A lysine on a surface loop of the target, a CRM domain-containing protein from Gammaproteobacteria, holds out its positive charge to a cluster of aspartates on the starting nanobody. Nearby, the target's helices offer a mix of greasy and polar side chains to the nanobody's other binding loops.

Target sequence: MELNEAQRKRLRGRAHDLHPVVMIGQHGLKPTVLEEISSALDHHQLIKIKLNVGDRDLRDEMIEQVTQYSQSQLIQRIGNVAVLYRRNPDRPDILKEAI

Starting nanobody: QWQLVESGGGLVQAGGSLRLSCTASGRINSVYVIGWYRQTAGNEREWVAFIDSDGDAEYADSVKGRFTISRDNAKNTVYLQMNSLKPEDTAVYYCARGPWWKGRGGKPDYWGQGTPVTVSS

Modelled complex:
Amino acid sequence: MELNEAQRKRLRGRAHDLHPVVMIGQHGLKPTVLEEISSALDHHQLIKIKLNVGDRDLRDEMIEQVTQYSQSQLIQRIGNVAVLYRRNPDRPDILKEAI
Amino acid sequence: QWQLVESGGGLVQAGGSLRLSCTASGRINSVYVIGWYRQTAGNEREWVAFIDSDGDAEYADSVKGRFTISRDNAKNTVYLQMNSLKPEDTAVYYCARGPWWKGRGGKPDYWGQGTPVTVSS
């Protein structure tokens, strides 16, 4: 389900004070790190991840594969940090919560 | 275009050995694994092994102890050493690339054209 621009802005605002919950390093996208990301999205629906690799093209490719694996959406990217969103229908909808 | 080229297939007697090669046209980075699959007539492609950029390898149960996957990063090449070959190993062998989650029996992003292996009794 595609987010509209108002929803994306709301998620960026909610993400502002988050700290990265998963780090991806030089060993790449091994199954354990991908499972951590999916689990974090299940729990929080909106997360930050940090890509501790220096090559920008490699970071871009990692983000693409992470979003494909987790079926999440990239909300924001600032340097080596990416903000990911995936709705969990078993939990309260964070887009409907009061700010 | 990113490409994979297999070589090394052929005819071998049971108990013999072959080494397959897979050469990539570009650098194999830490997002992807390179794997080997095989296909017999009328069947879907079967995963055989893959190797990541760190050299960590996984194998299908049917080939453990007999097949070894390895890589030469300088040549952008992945090898499959096949020992103690059996007639049941007869198949077209395909090299493939994909992320970890697509390479474990999933659908890799890129395939080679295949190299046939026949193991005679």
């Amino acid at each position: 389900m595609e987010l509209n621009e108002a929803q994306r802005k709301r998620l960026r605002g909610r993400a502002h004070d988050l700290h990265p919950v998963v780090m991806i390093g030089q060993h790449g996208l091994k199954p354990t790190v991908l499972e951590e990301i999916s689990s974090a999205l299940d729990h929080h629906q909106l997360i930050k991840i940090k890509l501790n690799v220096g090559d920008r093209d490699l970071r871009d490719e990692m983000i693409e594969q992470v979003t494909q694996y987790s079926q999440s959406q990239l909300i924001q990217r600032i340097g080596n940090v990416a903000v990911l969103y995936r709705r969990n229908p078993d939990r309260p909808d964070i887009l409907k919560e009061a700010i | 275009q990113w490409q994979l080229v297999e070589s090394g297939g052929g005819l071998v007697q049971a108990g013999g050995s072959l080494r397959l090669s897979c050469t990539a046209s570009g650098r194999i980075n830490s997002v992807y694994v390179i794997g080997w699959y095989r296909q017999t007539a009328g069947n879907e492609r079967e995963w055989v092994a893959f190797i990541d950029s760190d050299g960590d390898a996984e194998y299908a149960d049917s080939v453990k102890g007999r097949f070894t996957i390895s890589r030469d990063n300088a040549k952008n090449t992945v090898y499959l050493q096949m020992n103690s070959l059996k007639p049941e190993d007869t198949a077209v062998y395909y090299c493939a690339r994909g992320p970890w989650w697509k390479g474990r029996g999933g659908k890799p992003d890129y395939w080679g054209q295949g190299t046939p292996v026949t193991v005679s009794s």

Every structure and outcome here comes from computational prediction, and none has been measured. Residues are numbered sequentially along each chain, without an antibody numbering scheme.

The lysine is the target's Lys30, and its salt bridge partners are Asp52, Asp54 and Asp56 in the binder's CDR2 loop. In CDR1, Val31 and Tyr32 lie against the target helix bearing Glu61, Met62 and Gln65. In CDR3, Trp101 rests on the target's Leu34, Gln68 and Tyr69. Each design mutates the best binder so far, called the parent.

The first design puts arginine in place of Tyr32, and in silico it looks like a downgrade. The parent's tyrosine both leans on the target's Glu61 and hydrogen-bonds to it. Arginine might seem a natural partner for a glutamate, but it yields no reliable pose, which suggests that charge cannot substitute for the fit of the ring. Tyr32 stays.

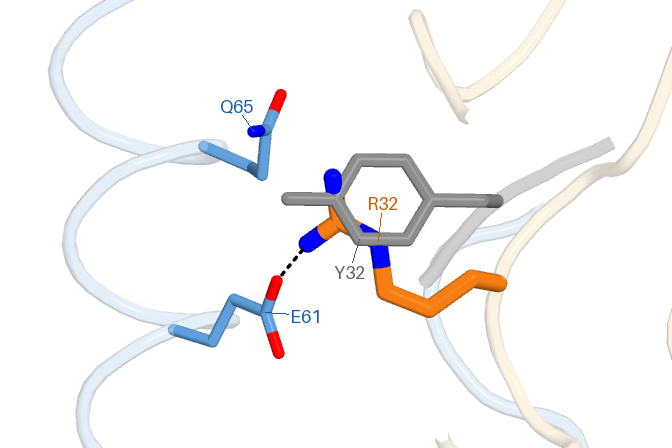
Arginine in place of Tyr32 near the target's Glu61 and Gln65, with the old side chain gray, the new one orange and target residues blue. Each close-up shows one of several predicted models, with close polar atoms joined by dashes; the text follows the consensus of the predictions, so the two can differ.

Relative to the parent, leucine in place of Val31 with glutamine in place of Trp100 strengthens the predicted association. Leucine keeps valine's contacts with the target's Glu61, Met62 and Gln65 and also reaches its Leu29 and Leu58, plausibly filling a hydrophobic patch more fully. Glutamine stays against the target's Lys30 but lets go of Pro31. Meanwhile the target's Gln65 gains a hydrogen bond from the binder's Tyr32 and trades contact with Pro99 for Trp101. Neither mutation can take sole credit, and both carry forward.

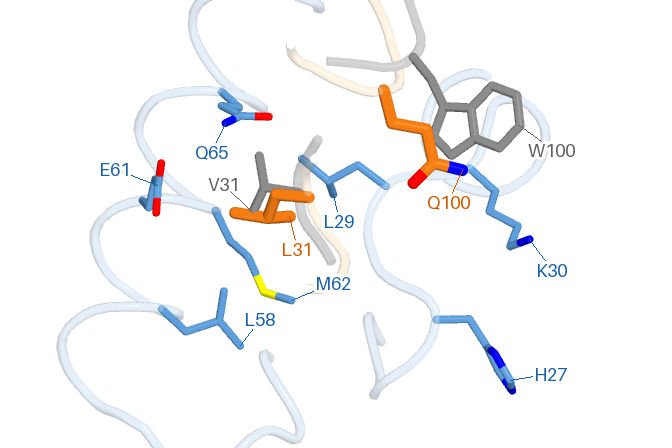
Leucine in place of Val31 and glutamine in place of Trp100, with the target's Leu29, Lys30, Leu58 and Met62.

Incorporating histidine in place of Tyr32, leucine in place of Asp54 and asparagine in place of Trp101 is predicted to reduce affinity sharply. No dependable pose emerges, so the parent supplies the only clues. Leucine cannot reproduce Asp54's salt bridge to the target's Lys30 or its hydrogen bond to His27, and the other mutations shrink aromatic side chains that lie against the helices. The parent stands.

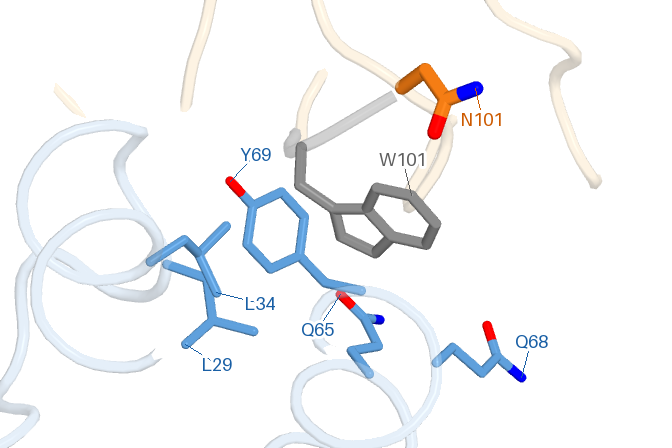
Asparagine in place of Trp101, laid onto the parent's pose beside the target's Leu34, Gln68 and Tyr69.

Modeled next is leucine in place of Ser30 with alanine in place of Gly98, and the pair appears to enhance binding. Serine's hydrogen bond to the backbone of the target's Gln26 gives way to leucine packing against Gln26, Gly28 and Leu58. Binder position 98 makes no lasting contact before or after. The extra packing is a plausible cause, though alanine could also steady CDR3. This design becomes the parent.

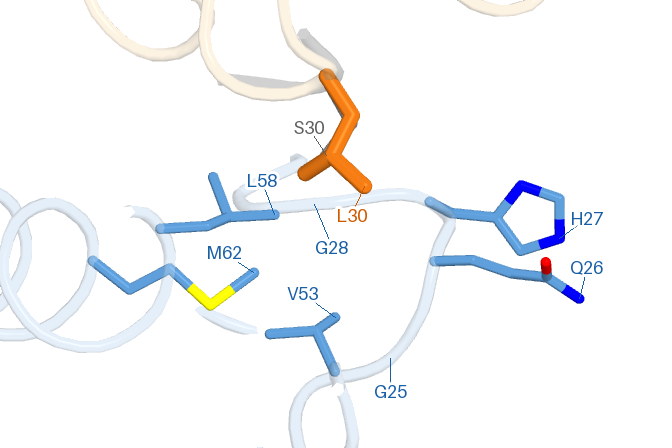
Leucine in place of Ser30, near the target's Gln26, Gly28 and Leu58.

Checked in silico, isoleucine in place of Leu31, tryptophan in place of Gln100 and phenylalanine in place of Trp101 look like a major downgrade. The binder can no longer be placed with confidence. Isoleucine branches closer to the backbone than leucine, phenylalanine covers less surface than tryptophan, and the hydrogen bond Gln100 now makes to the backbone of the target's Leu29 may be lost. Any of these could matter, and none is kept.

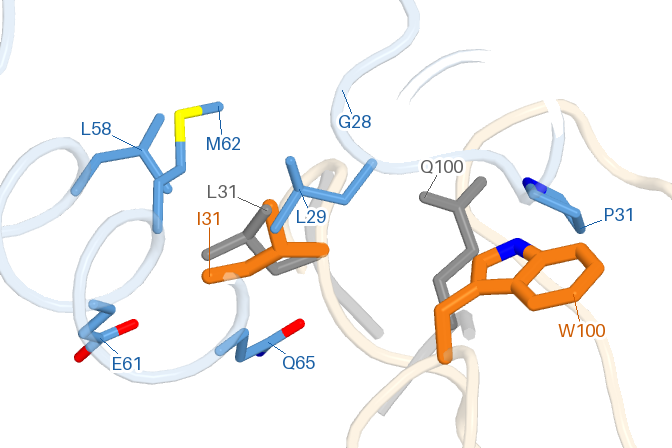
Isoleucine in place of Leu31 and tryptophan in place of Gln100, with the target's Leu29, Pro31, Leu58 and Met62.

Against the same parent, threonine in place of Leu31 with phenylalanine in place of Trp101 greatly weakens the computed association. The pose is uncertain, but threonine would bring a shorter, partly polar side chain to the target's Leu29, Leu58 and Met62. Phenylalanine may also fail to span the target's Leu34, Gln65 and Tyr69 as tryptophan does. Both are dropped.

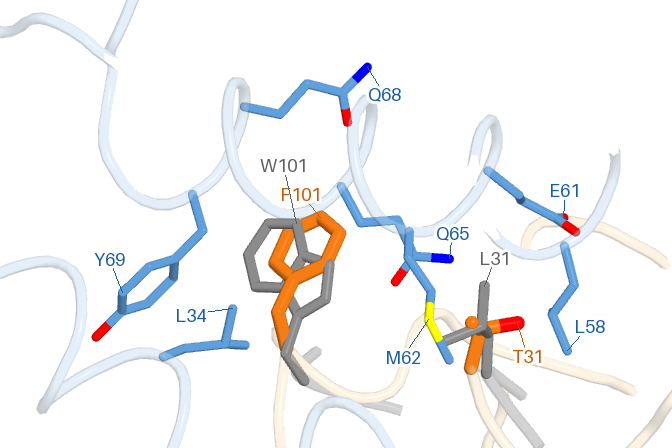
Phenylalanine in place of Trp101 and threonine in place of Leu31, with the target's Leu34, Leu58, Met62 and Tyr69.

Putting asparagine in place of Pro99 and methionine in place of Trp101 is expected to cut affinity steeply. Proline only grazes the target's Gln65, so the loss of tryptophan's broad, rigid face is the more obvious suspect. Still, removing proline could loosen the loop, and there is no trustworthy pose to consult. The parent is unchanged.

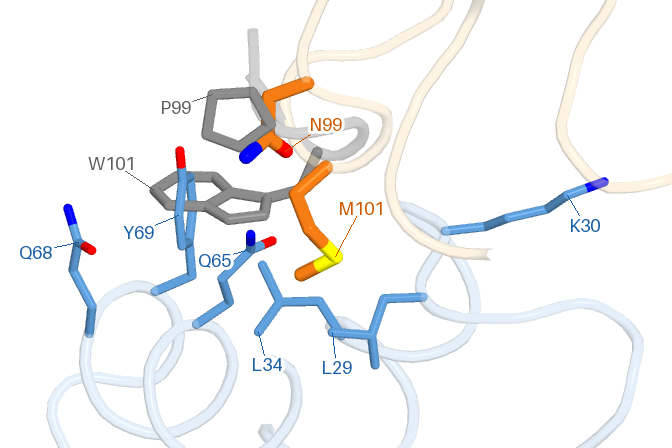
Methionine in place of Trp101 and asparagine in place of Pro99, near the target's Leu34, Gln65 and Tyr69.

Here the model has lysine in place of Leu31, which appears to impair binding severely. This lone mutation leaves no convincing pose and shows that the position matters in its own right. Leucine nestles among the target's Leu29, Leu58 and Met62, where burying a charge is probably costly even with Glu61 close by. Leu31 stays.

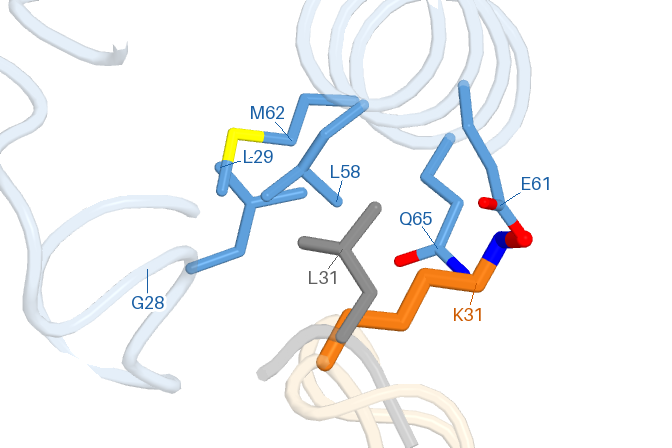
Lysine in place of Leu31, among the target's Leu29, Leu58, Glu61 and Met62.

Lysine in place of Tyr32 with glutamate in place of Gln100 looks, by computation, like a large downgrade. In the parent, Tyr32 hydrogen-bonds to the target's Glu61 and Gln65, and Gln100 to the backbone of its Leu29. Lysine lacks the ring, and glutamate cannot donate a hydrogen bond as glutamine can. Either could explain the unresolved pose, and neither carries forward.

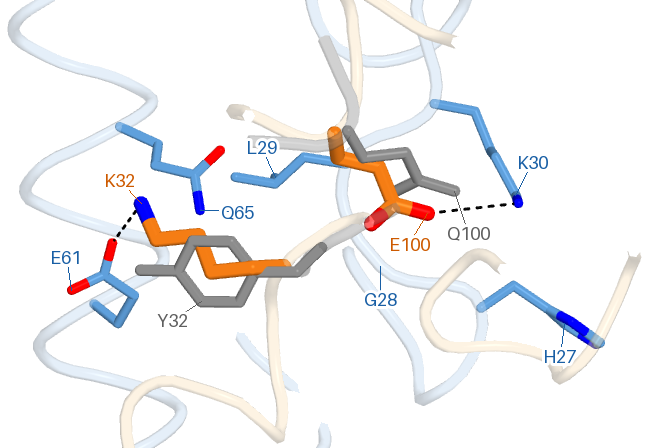
Lysine in place of Tyr32 and glutamate in place of Gln100, with the target's Leu29, Lys30, Glu61 and Gln65.

Compared with the parent, serine in place of Tyr32, tryptophan in place of Asp56 and glutamine in place of Trp101 make the predicted association far weaker. The design strips aromatic surface from CDR1 and CDR3 and removes an acidic partner of the target's Lys30. It finds no clear binding position, and the causes cannot be separated. It is set aside.

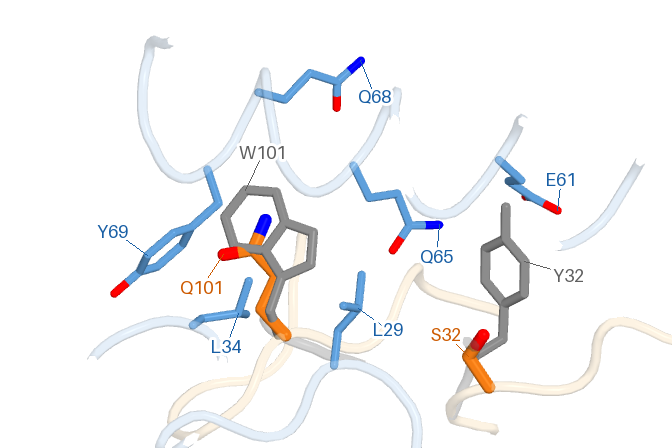
Glutamine in place of Trp101 and serine in place of Tyr32, laid onto the parent's pose near the target's Leu34, Glu61 and Tyr69.

Incorporating lysine in place of Leu31 and tryptophan in place of Gln100 is predicted to lower affinity greatly, again without a reliable pose. The lysine did similar damage alone, whereas the starting binder accommodated Trp100, so a charge in the hydrophobic patch is probably explanation enough. The parent remains.

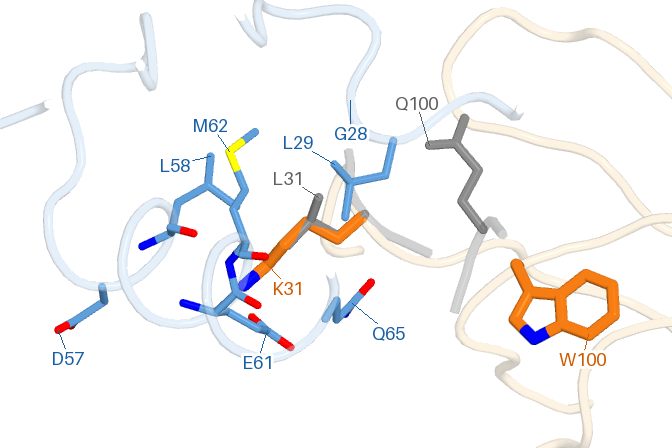
Lysine in place of Leu31 and tryptophan in place of Gln100, laid onto the parent's pose by the target's Leu29, Leu58 and Met62.

What is modeled in this case is valine in place of Gly103, and it appears to enhance binding. Neither residue touches the target consistently. Elsewhere, the binder's Pro99 takes over from Trp101 against the target's Gln65, and the binder's Leu30 loses touch with the target's Gly28. These shifts do not explain the gain, although replacing a flexible glycine might help CDR3 hold its shape. Val103 joins the parent.

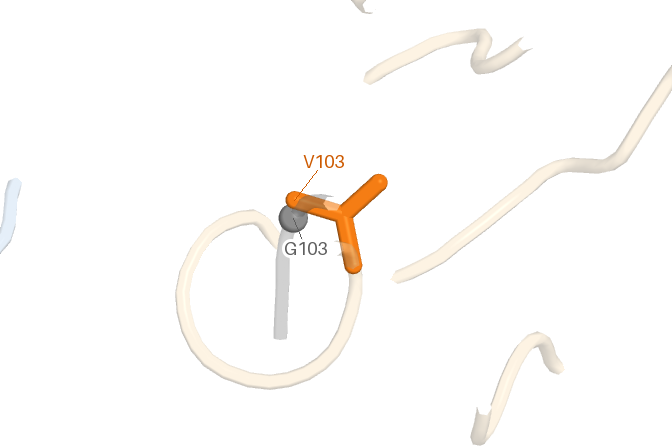
Valine in place of Gly103, with no target residue near enough to draw.

An in silico check of leucine in place of Ile28, threonine in place of Ala57 and glutamine in place of Gly105 points to an upgrade. None of these positions has a stable contact with the target before or after, so the contacts offer no explanation. All three carry forward together.

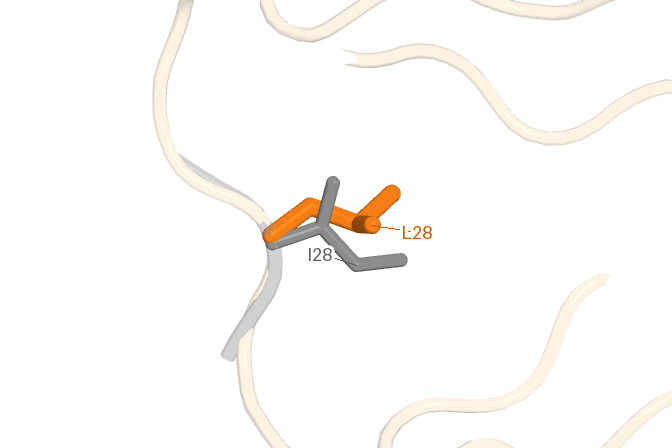
Leucine in place of Ile28, with no target residue within drawing distance.

Relative to this new parent, alanine in place of Pro99 leaves the predicted association about the same. Both side chains merely brush the target's Gln65, so the proline ring seems dispensable here. With no clear gain, the parent keeps Pro99.

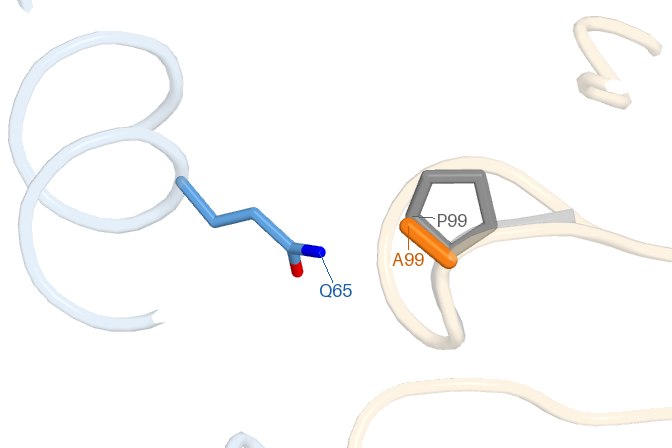
Alanine in place of Pro99, beside the target's Gln65.

Introducing serine in place of Leu31 and tryptophan in place of Asp52 is expected to reduce affinity drastically. Serine is probably too small and polar for leucine's hydrophobic seat, while tryptophan puts neutral bulk where there was a salt bridge to the target's Lys30. The model settles on no firm pose, and both mutations are discarded.

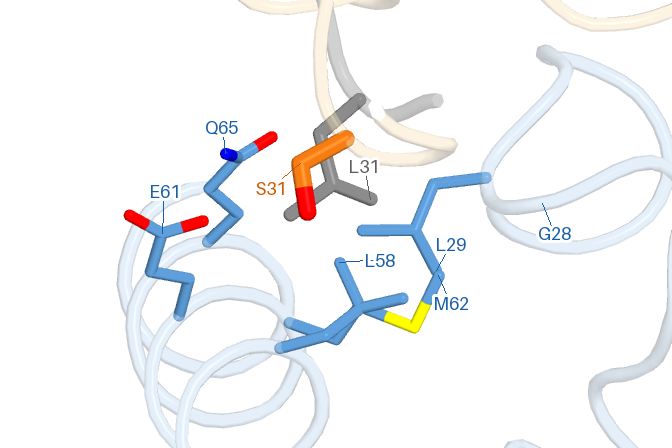
Serine in place of Leu31, facing the target's Leu29, Leu58 and Met62.

Modeling tryptophan in place of Leu31, glutamate in place of Asp54 and alanine in place of Asp56 suggests badly impaired binding. With the pose in doubt, the reasons are inferences. Tryptophan may overfill leucine's space, glutamate may carry its charge too far to suit the target's His27 and Lys30, and alanine cannot form a salt bridge. The parent is retained.

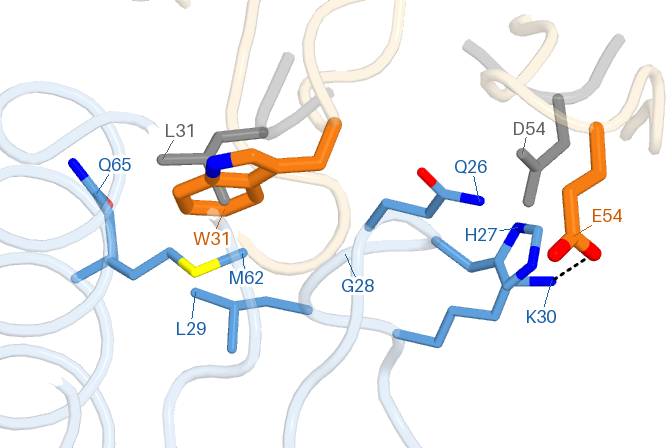
Tryptophan in place of Leu31 and glutamate in place of Asp54, with the target's His27, Leu29, Lys30 and Met62.

The best design overall differs from the start by Leu28, Leu30, Leu31, Thr57, Ala98, Gln100, Val103 and Gln105. It is predicted to bind far better than the starting nanobody, with moderate confidence in the modeled interface.

Final nanobody: QWQLVESGGGLVQAGGSLRLSCTASGRLNLLYVIGWYRQTAGNEREWVAFIDSDGDTEYADSVKGRFTISRDNAKNTVYLQMNSLKPEDTAVYYCARAPQWKVRQGKPDYWGQGTPVTVSS

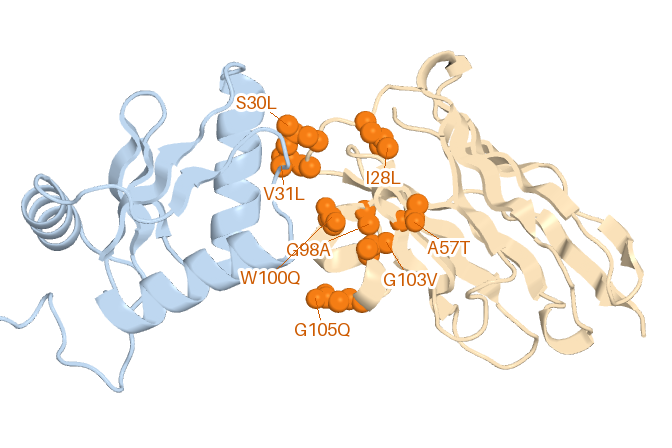
The whole final complex, with the target pale blue, the binder pale orange and side chains that differ from the start as orange spheres.

For this target, the predictions favor leucine at binder position 31, reaching the target's Leu29, Leu58 and Met62, and another at position 30 against the target's Gln26 and Leu58. They favor keeping Tyr32 to pack against and hydrogen-bond with the target's Glu61, and Trp101 to cover its Leu34, Gln68 and Tyr69. Aspartates at binder positions 52, 54 and 56 suit the target's Lys30, with Asp54 also engaging its His27. The evidence for Leu30, Trp101 and the aspartates comes only from combined mutations, so their individual weights are uncertain.

The models argue against a positive charge at binder position 31 or 32 and, more tentatively, against polar or oversized residues at 31, smaller ones at 101, and thinning the acidic cluster. With those contacts preserved, loop positions away from the interface, such as 103, can still offer predicted gains.